# Reading an Antibody Interface, One Substitution at a Time

## The target and its site

The target is a SiaC family regulatory phosphoprotein domain-containing protein from Cytophagales; the sequence shown may be one domain of it.

Target sequence: MLRPLHLERKPDTPAVKFDLNGTLSVAGRSLPENAESFYKPLIDWVDRYADTAEPAVTVLTIELEYFNSSSVKQILMILLKLEELHRKEGKEVQVIWSYNQDDELMEMKGREMESLIDLPFSMQAYSL

The binder is an antibody Fv, a heavy and a light variable domain. Numbering runs sequentially along each chain.

Starting antibody: VH: EVQLVESGGGLVKPGGSLKLSCTASGFTFSNTNMSWVRQTPEKRLEWVAFIYSDGGGTYYPDTVKGRFTISRDNAENTLYLQMSSLKSEDTAIYYCARGKSLSRGYWGLGTTLTVSS VL: DIQMTQSPSSLSASLGGRVTITCKASQDIDDSIAWYQHKPGKGPRLLIHYDDILLPGIPSRFSGSGSGRDYSFSISNLEPEDVATYYCLQFLEPGSFGAGTKLELK

Folding the sequences together gives this model.
């Protein structure tokens, strides 16, 4: 039985909130010592969610202040599994890339990530 | 279904100019970074231009920098490649593609540019 | 500029067999490599993204591995539809392709 996945934010790993109602979020900083180990529960959760999802609409919000190159592959794997869900009849997935309006590098990283996936991508700037 | 249709190729003399077009459907073009890639007569693949989804940045390899200009019209779902000062080595089939890692699935037929005196 | 050296230029292998293609980058590309299949009359098709991430709908008999400058692409249980030319592409900086590997069945 799939349960919500909630991880607390730490200095080097993001907060995670994956709920069965289709509200998914990753927020904070992603500098894990072993990205594969940190993200494996997230990838496994999304894989099971994509097979059994009841909500018609799933929204993933990514609001990272920073993430390293090893995290890129893991985030991409999450996005690709959600892309499979998006292709199912009656299902829709949206991605919100939330970034500080003054962080040009994080904006560019979001646009690069957008080019790697076939999902609706919304770039959302915020101010502090 | 994603479709990318290239057009505007032809025969041009060295030093000439030509503008290619690519019309897009089956995805949200205004959210998508785009590239032009070419296949040479020797069957090599070469990336020749990249543009961000909002048109905010463009990039070119040194072989075409200053001669080629990529642009887009998001209202018309159309990508362009303006080519000038054409050389015989620019002879190729030109494809448009999504992103830096290029399109997923099969590309279209491309459009052929031949540069010959 | 990053150069990609792809080997071999051609391969001949038996149905059901296994082949491996390599690409060596002139500098560390941090897994920023993709692998493409190209058949006559069609545009290239992306198979593997970011070194070892298999795209949706691509059979698991395709795989990638490597790190740093040295990368490999393998096809197991070869099928007739695998006859194609295969390319690597680095995308750490705006792209450069390997020269391609033509695969034929014996």
């Amino acid at each position: 039985m799939l349960r919500p996945l909630h991880l607390e934010r730490k200095p080097d790993t993001p907060a995670v909130k994956f709920d069965l109602n289709g509200t998914l979020s990753v927020a904070g900083r992603s500098l894990p010592e072993n990205a594969e180990s940190f993200y494996k529960p997230l990838i496994d959760w999304v894989d099971r969610y994509a097979d059994t999802a009841e909500p018609a609409v799933t929204v993933l919000t990514i609001e990272l202040e920073y993430f390293n190159s090893s995290s890129v592959k893991q985030i991409l794997m999450i996005l690709l599994k959600l892309e499979e869900l998006h292709r199912k009849e009656g299902k829709e997935v949206q991605v919100i890339w939330s970034y500080n309006q003054d962080d040009e590098l994080m904006e560019m990283k979001g646009r690069e990530m957008e080019s790697l996936i076939d999902l609706p991508f919304s770039m959302q700037a915020y101010s502090l | 279904e994603v479709q990318l249709v290239e057009s505007g190729g032809g025969l041009v003399k060295p030093g000439g100019s030509l503008k290619l077009s690519c019309t897009a459907s089956g995805f949200t073009f205004s959210n998508t970074n785009m590239s032009w890639v070419r296949q040479t007569p020797e069957k090599r693949l070469e990336w020749v231009a990249f543009i961000y989804s909002d048109g905010g940045g463009t990039y070119y390899p040194d072989t075409v920098k200053g001669r080629f200009t990529i642009s887009r019209d998001n209202a018309e779902n159309t990508l362009y490649l303006q080519m000038s000062s054409l050389k015989s080595e620019d002879t190729a089939i030109y494809y448009c593609a999504r992103g830096k890692s290029l399109s997923r699935g099969y590309w279209g037929l491309g459009t052929t540019l031949t540069v010959s005196s | 500029d990053i150069q990609m050296t792809q080997s071999p230029s051609s391969l001949s292998a038996s149905l059901g067999g296994r082949v491996t293609i390599t690409c060596k980058a002139s500098q560390d590309i941090d897994d920023s490599i993709a692998w493409y299949q190209h058949k006559p009359g069609k545009g290239p098709r992306l198979l593997i993204h970011y070194d070892d991430i298999l795209l949706p709908g691509i059979p698991s008999r395709f795989s990638g591995s490597g790190s740093g400058r040295d990368y490999s692409f393998s096809i197991s249980n070869l099928e007739p539809e695998d006859v194609a030319t295969y390319y690597c592409l680095q995308f750490l900086e705006p792209g450069s392709f390997g020269a391609g590997t033509k695969l034929e069945l014996k």

The structures and the outcomes described here are all model predictions; none is an experimental measurement.

The site lies mostly on helices, with Ile117 and Asp118 in a loop beside them. It mixes nonpolar residues (Val72, Leu76, Met77, Leu80, Met108, Leu116) with acids (Glu83, Glu84, Glu112, Glu114) and bases (Lys73, Arg87, Arg111). In the starting model, the light chain covers the Lys73 and Leu76 side, where its Asp31 and Asp52 form salt bridges with Lys73. The heavy chain covers the acids and Arg111: its Arg104 pairs with Glu83 and its Arg98 with Asp118.

## CDR-H1 and the CDR-H3 loop

The first mutant carries three heavy-chain substitutions: Asn31 to Ser, Asn33 to Phe and Gly105 to Arg. It is strongly disfavored by the calculation, and the starting design stays the running best. Before the change, Asn31 hydrogen-bonds to the backbone of target Phe121 and Asn33 to the backbone of target Arg111, while Gly105 has no steady contact. The model finds no reliable placement for the mutant, so its contacts cannot explain the result.

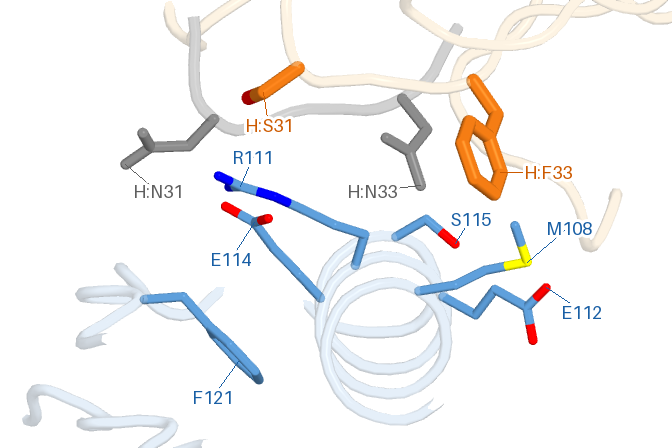
Heavy Asn33 to Phe and Asn31 to Ser near target Arg111, Glu112 and Phe121, with old side chains gray, new ones orange and target residues blue. Dashes in these pictures mark polar contacts in a single prediction; a bond that most other predictions lack is treated as absent in the text.

The next mutant combines heavy Asn33 to Phe, Ser103 to Gly and Gly105 to Arg. Predicted binding is greatly improved, and this becomes the running best. Phe33 gives up the hydrogen bond to Arg111 but rests against Met108, Arg111 and Glu112. Arg105 forms a salt bridge with Glu83, though close to the like-charged Arg87, and meets Leu116 through both packing and a hydrogen bond to its backbone. Gly103 only grazes Leu116. The binder also shifts: heavy Arg104 releases Glu83, and Arg98 now bonds to the backbones of Ser115 and Ile117. The new aromatic and charged contacts probably help, but the three substitutions are not separated.

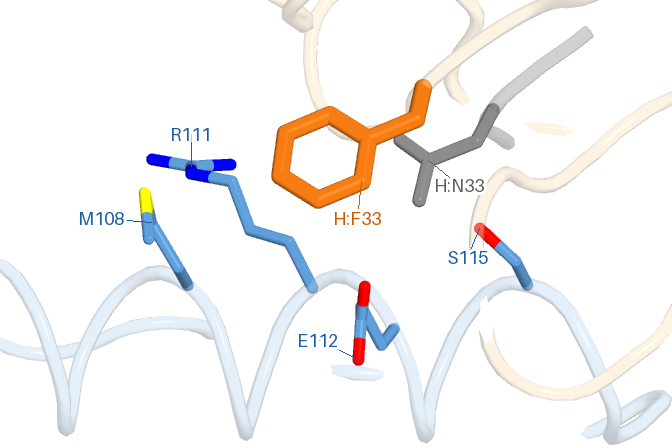
Heavy Asn33 to Phe beside target Met108, Arg111 and Glu112.

## CDR-H3, CDR-H2 and CDR-L2

One mutant joins heavy Arg105 to Lys with light Tyr50 to Glu and light Asp52 to Glu. It is predicted to impair binding severely, so the running best stands. There, Tyr50 lies against Val72, Lys73 and Leu76, and Asp52 pairs with Lys73. The mutant has no dependable modelled position. A charged Glu50 may suit the nonpolar neighbors less well than Tyr, but no single substitution can be blamed.

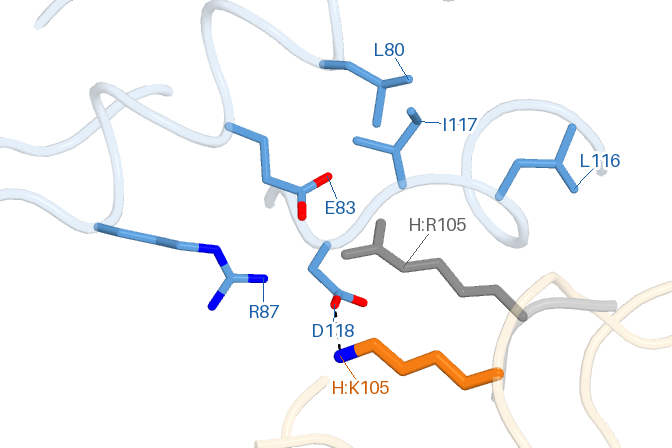
Heavy Arg105 to Lys near target Glu83, Arg87 and Leu116.

Heavy Ser53 to Asp comes alone. Predicted binding is essentially unchanged, and Ser53 is kept. Ser53 makes only slight contact with Arg111, whereas Asp53 packs against it and forms a salt bridge. Heavy Asn31 and Thr32 also gain contacts, with Arg111 and Ser115 respectively. The contacts do not show why these additions bring no predicted benefit.

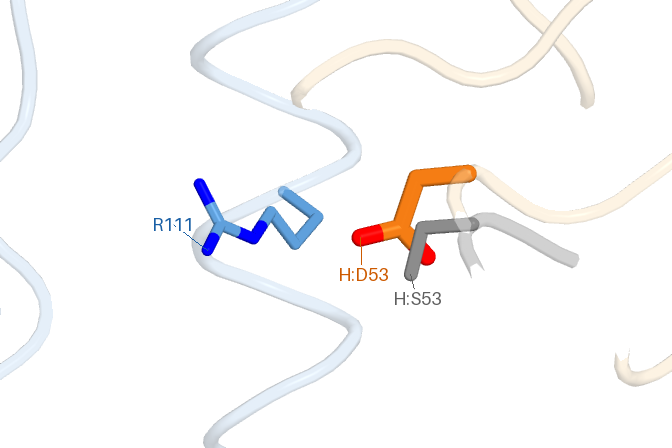
Heavy Ser53 to Asp facing target Arg111.

Heavy Arg105 to Asp, heavy Tyr106 to Phe and light Ile53 to Arg form the next mutant, which the calculation strongly disfavors. The running best is retained. In it, Arg105 pairs with Glu83, Tyr106 lightly meets Ser115, Leu116 and Asp118, and light Ile53 covers Lys73 and Met77. The mutant's placement is unreliable. Replacing a base with an acid near Glu83 plausibly contributes, since like charges repel, but the other two substitutions may matter as well.

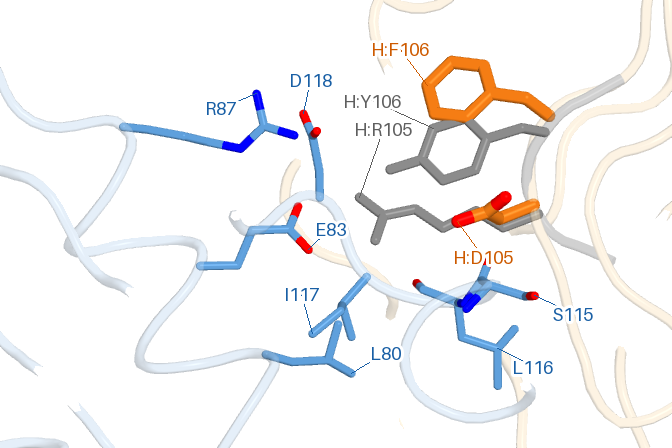
Heavy Arg105 to Asp and Tyr106 to Phe near target Glu83, Ser115 and Leu116, with the mutant laid onto the earlier design's pose.

## The light-chain framework and the CDR-H1 edge

Light His49 to Ile is a single framework substitution. It is favored by the calculation, a plain improvement, and becomes the running best. His49 touches Leu76; Ile49 touches both Leu76 and Leu116. A nonpolar side chain probably suits this leucine pair better than the more polar histidine. The gain comes despite the loss of two contacts elsewhere, from heavy Arg98 to the backbone of Ile117 and from light Pro56 to Glu84.

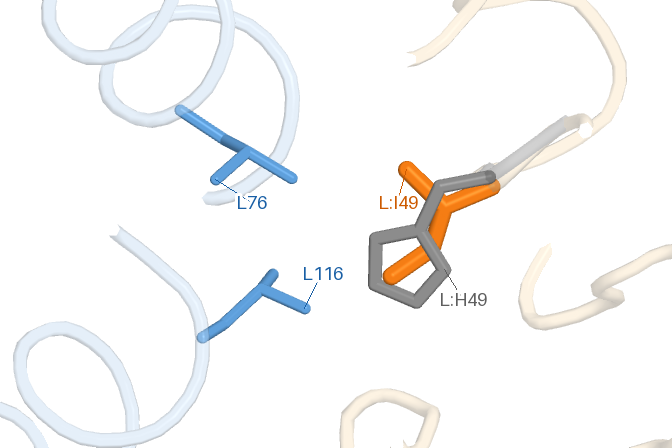
Light His49 to Ile beside target Leu76 and Leu116.

Another mutant brings heavy Thr32 to Tyr, heavy Lys100 to Gly and light Ile53 to Val. Predicted binding is sharply reduced, and the running best does not change. Tyr32 leaves Ser115 for a hydrogen bond to His86 and packing with Asp118, Leu119 and Pro120, in a different overall pose. Lys100 had paired with Glu112; Gly100 has only a bond between its backbone and that of Ile117. Light Val53 keeps Met77 but not Lys73. Losing the charge pair with Glu112 is one likely cost, though the substitutions arrive together.

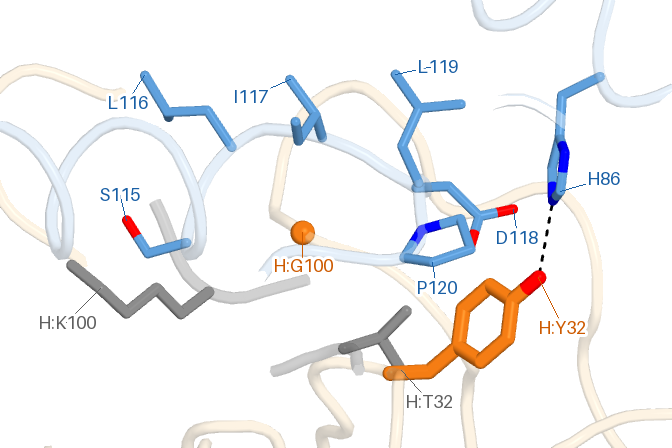
Heavy Thr32 to Tyr and Lys100 to Gly near target His86, Ile117 and Pro120, with the old binder laid onto the new pose.

With heavy Ser53 to Asp, Arg98 to Trp and Arg105 to Trp, binding is again predicted to be much worse, and the running best holds. Asp53 pairs with Arg111 but sits near the like-charged Glu107. Trp98 packs against Glu114 and Ser115, replacing Arg98's hydrogen bond to the backbone of Ser115. Trp105 only skims Glu83 and Arg87. Heavy Arg104 takes over the salt bridge with Glu83, while heavy Asn31 loses Glu114 and Thr32 loses Ser115. The uncharged Trp105 cannot replace Arg105's charge pairing, a possible part of the loss.

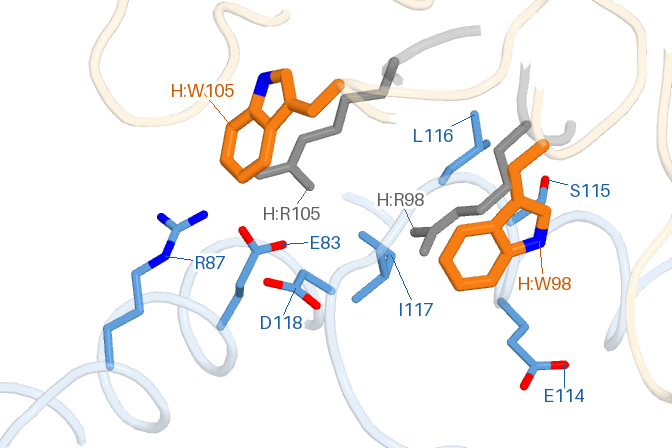
Heavy Arg105 to Trp and Arg98 to Trp near target Glu83, Glu114 and Ser115.

Heavy Asn31 to Ser now appears by itself. Predicted binding is about the same, and Asn31 is kept. Asn31 hydrogen-bonds to Glu114 and packs against it; Ser31 keeps the hydrogen bond without the packing. Both residues are polar, which may be why the exchange is tolerated here.

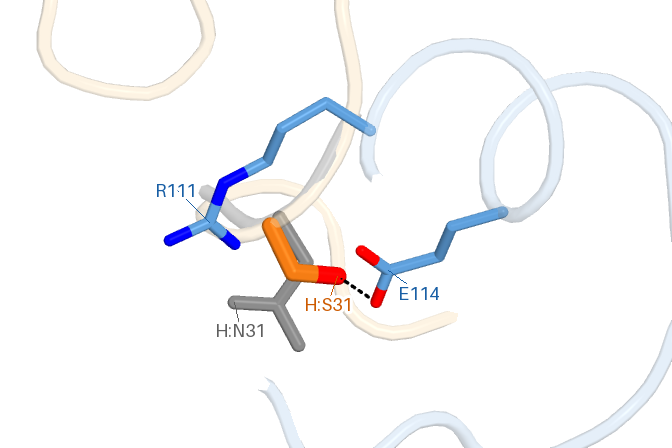
Heavy Asn31 to Ser facing target Glu114.

The next mutant combines heavy Thr32 to Ile, heavy Ser53 to Asn and light Ile53 to Val. It is predicted to improve binding plainly, and all three substitutions pass into the running best. Ile32 reaches Glu114 as well as Ser115, and heavy Asn53 rests on Arg111, where Ser53 made slight contact. Light Val53 retains both Lys73 and Met77. Heavy Asn31 loses its packing with Glu114. The larger side chains at heavy 32 and 53 may help by covering more surface, but the credit cannot be divided.

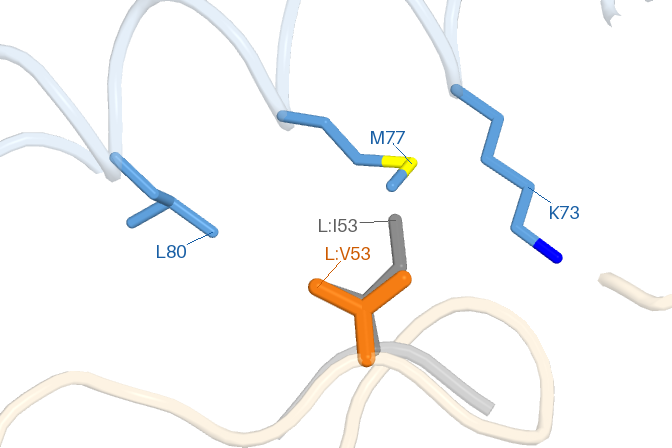
Light Ile53 to Val beside target Lys73 and Met77.

## CDR-L2 and the residues around it

Light Leu55 to Ile leaves predicted binding unchanged, so Leu55 stays. Either residue makes only marginal contact with Leu80. The two side chains are nonpolar and equal in size, consistent with the small effect.

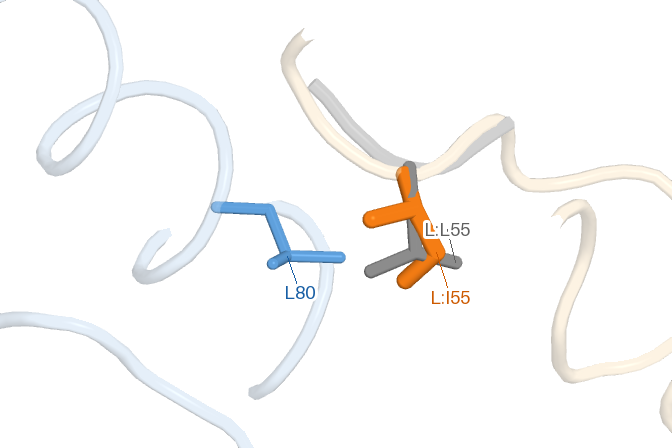
Light Leu55 to Ile near target Leu80.

Heavy Phe33 to Ile, light Ile49 to Val and light Pro56 to Leu are made together. The mutant is disfavored by the calculation, and the running best is unaltered. Ile33 loses Arg111 and keeps only faint contact with Met108 and Glu112. Val49 loses Leu116 and barely reaches Leu76. Leu56 trades Leu80 for Glu83 and Arg87 while staying on Glu84. New contacts from heavy Leu102 to Met113 and light Leu55 to Leu80 do not rescue the prediction. The smaller side chains at heavy 33 and light 49 probably cover too little surface.

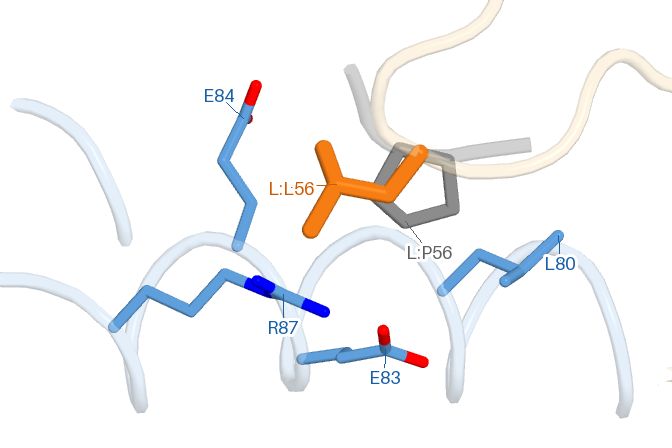
Light Pro56 to Leu near target Leu80, Glu83, Glu84 and Arg87.

Heavy Tyr52 to His joins light Tyr50 to Phe and light Asp52 to Phe. Predicted binding is reduced, and the running best remains in place. His52 loses most of Tyr52's contact with Met108. Phe50 still covers Val72, Lys73 and Leu76, but residue 50's backbone hydrogen bond to Lys73 disappears. Phe52 packs against Lys73 and Met77 in place of Asp52's salt bridge with Lys73. Losing that acid opposite a base is a reasonable suspect, not an isolated cause.

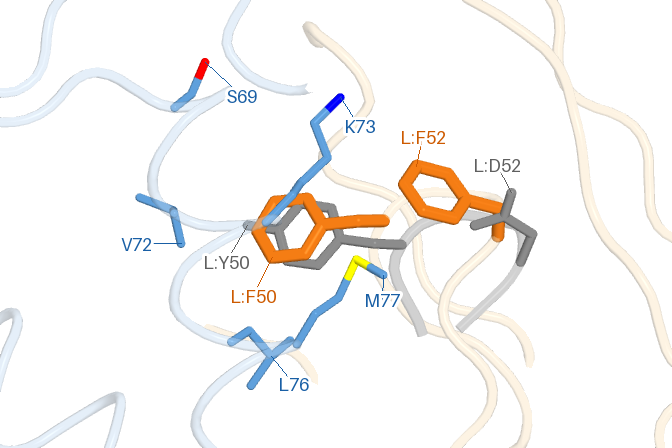
Light Tyr50 to Phe and Asp52 to Phe near target Val72, Lys73, Leu76 and Met77.

## The core shared by both chains

The following mutant has heavy Phe33 to Tyr, heavy Arg98 to Gly and light Tyr50 to Trp. It is predicted to impair binding strongly, and the running best carries on. There, Phe33 lies against Met108, Arg111 and Glu112, Arg98 bonds to the backbones of Glu114 and Ser115, and Tyr50 covers Val72, Lys73 and Leu76. The mutant has no trustworthy pose. Gly98 lacks the side chain that made Arg98's bonds, a possible contribution to the loss.

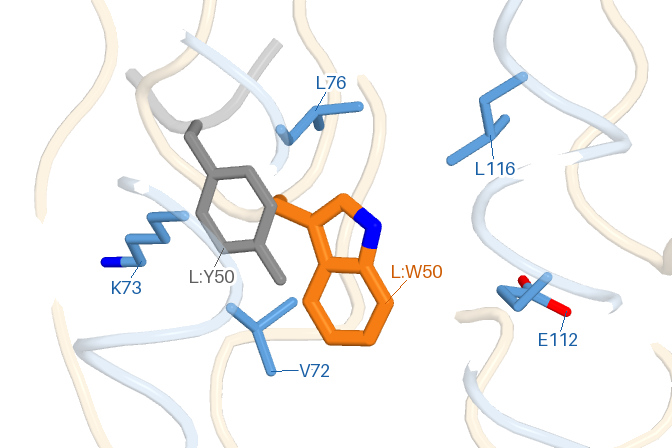
Light Tyr50 to Trp near target Val72, Lys73 and Leu76.

Heavy Leu102 to Gly, light Ile49 to Arg and light Asp52 to Glu make up another mutant. The calculation disfavors it heavily, leaving the running best in place. Gly102 loses Leu116 and nearly all contact with Glu112. Arg49 still touches Leu76 and Leu116, and Glu52 still pairs with Lys73. Heavy Phe33 loses Glu112, and light Tyr50 loses its backbone bond to Lys73. Removing the nonpolar side chain at heavy 102 probably costs something, though Arg49 could also be at fault.

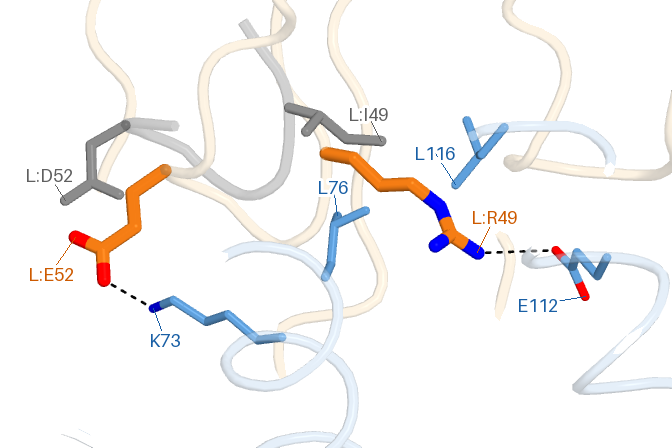
Light Ile49 to Arg and Asp52 to Glu near target Lys73, Leu76 and Leu116.

With heavy Asn31 to Arg, Ile32 to Ser and Asn53 to Pro, predicted binding is unchanged overall, and the running best keeps its own residues. Arg31 pairs with Glu114, packs against the like-charged Arg111 and hydrogen-bonds to the backbone of Phe121. Ser32 makes no steady contact, Pro53 only grazes Met108, and Arg98 loses its bond to the backbone of Ser115. Arg31's new contacts may offset these losses.

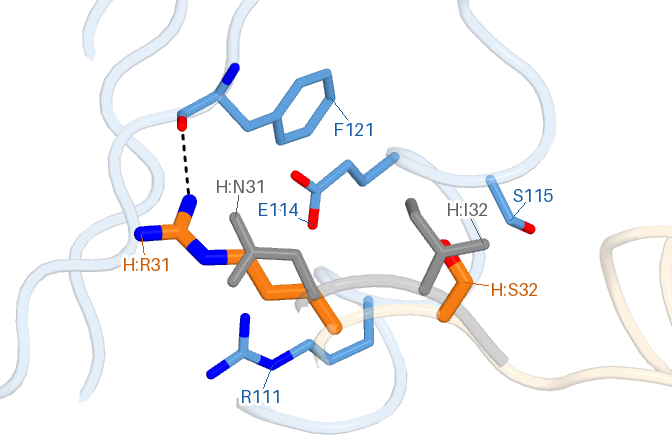
Heavy Asn31 to Arg and Ile32 to Ser near target Arg111, Glu114 and Phe121.

Heavy Phe33 to Met, Leu102 to Asp and Arg105 to Met are combined. Predicted binding falls sharply, and the running best is kept. Met33 retains Arg111 and Glu112 but loses Met108. Asp102 loses Glu112 and only brushes Leu116, while Met105 has no steady contact. Hydrogen bonds from heavy Arg98 to Ser115, heavy Ser101 to Glu112 and light Tyr50 to Lys73 also vanish. Uncharged Met105 cannot pair with Glu83, one probable cost among several.

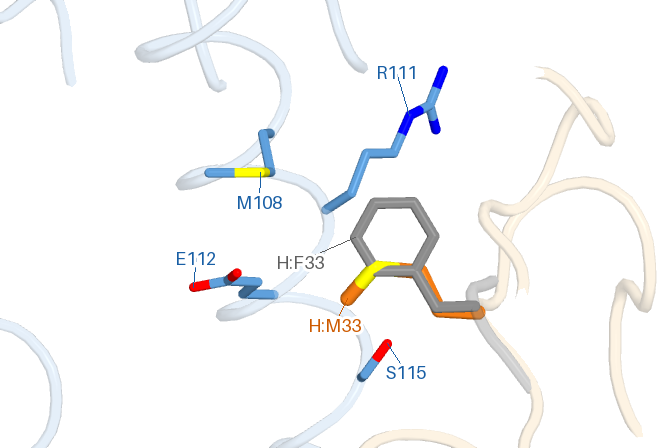
Heavy Phe33 to Met beside target Met108, Arg111 and Glu112.

## The complete interface

The overall best is the mutant that brought in heavy Ile32, heavy Asn53 and light Val53, on top of heavy Phe33, Gly103 and Arg105 and light Ile49. Its predicted binding is far better than the starting design's, and its modelled interface is confident.

Final antibody: VH: EVQLVESGGGLVKPGGSLKLSCTASGFTFSNIFMSWVRQTPEKRLEWVAFIYNDGGGTYYPDTVKGRFTISRDNAENTLYLQMSSLKSEDTAIYYCARGKSLGRRYWGLGTTLTVSS VL: DIQMTQSPSSLSASLGGRVTITCKASQDIDDSIAWYQHKPGKGPRLLIIYDDVLLPGIPSRFSGSGSGRDYSFSISNLEPEDVATYYCLQFLEPGSFGAGTKLELK

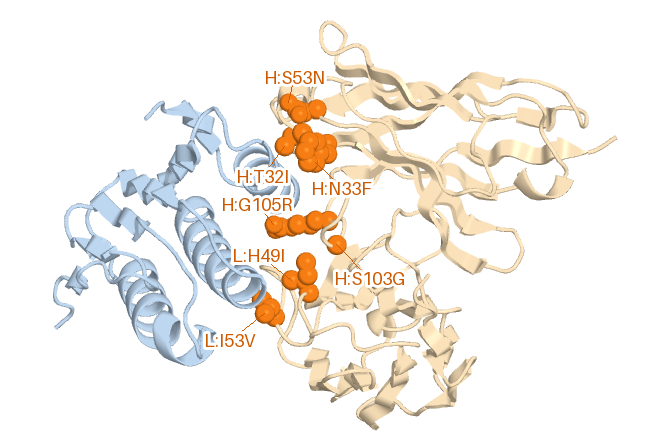
The whole final complex, with the target pale blue, the binder pale orange and the side chains that differ from the start shown as orange spheres.

## What this target wants from a binder

The predictions favor a heavy chain with a large aromatic residue at 33, against Met108, Arg111 and Glu112, and Arg at 105, reaching Glu83 and Leu116. Every mutant that replaces Phe33 or Arg105 in the running best scores worse, but always alongside other substitutions. Arg98, Lys100 and Leu102 also appear worth keeping, for hydrogen bonding, charge pairing with Glu112 and nonpolar contact with Leu116, with the same caveat.

On the light chain, the clearest lesson is Ile at 49, because its gain over His is seen alone. Tyr50 against Val72 and Leu76, and Asp52 opposite Lys73, are best preserved, although their replacements are never tested singly.

The edges look more forgiving. Heavy 31 accepts Ser in the later design, heavy 53 accepts Asp in an earlier one, and light 55 accepts Ile. Ile at heavy 32 belongs to a favored combination, yet Ser there is tolerated beside Arg31 and Pro53.

The predictions advise against putting an acid near Glu83, removing the side chains that meet Glu112 and Leu116, or trimming those at heavy 33 and light 49. They also caution that an added contact, even a salt bridge to Arg111, need not improve predicted binding.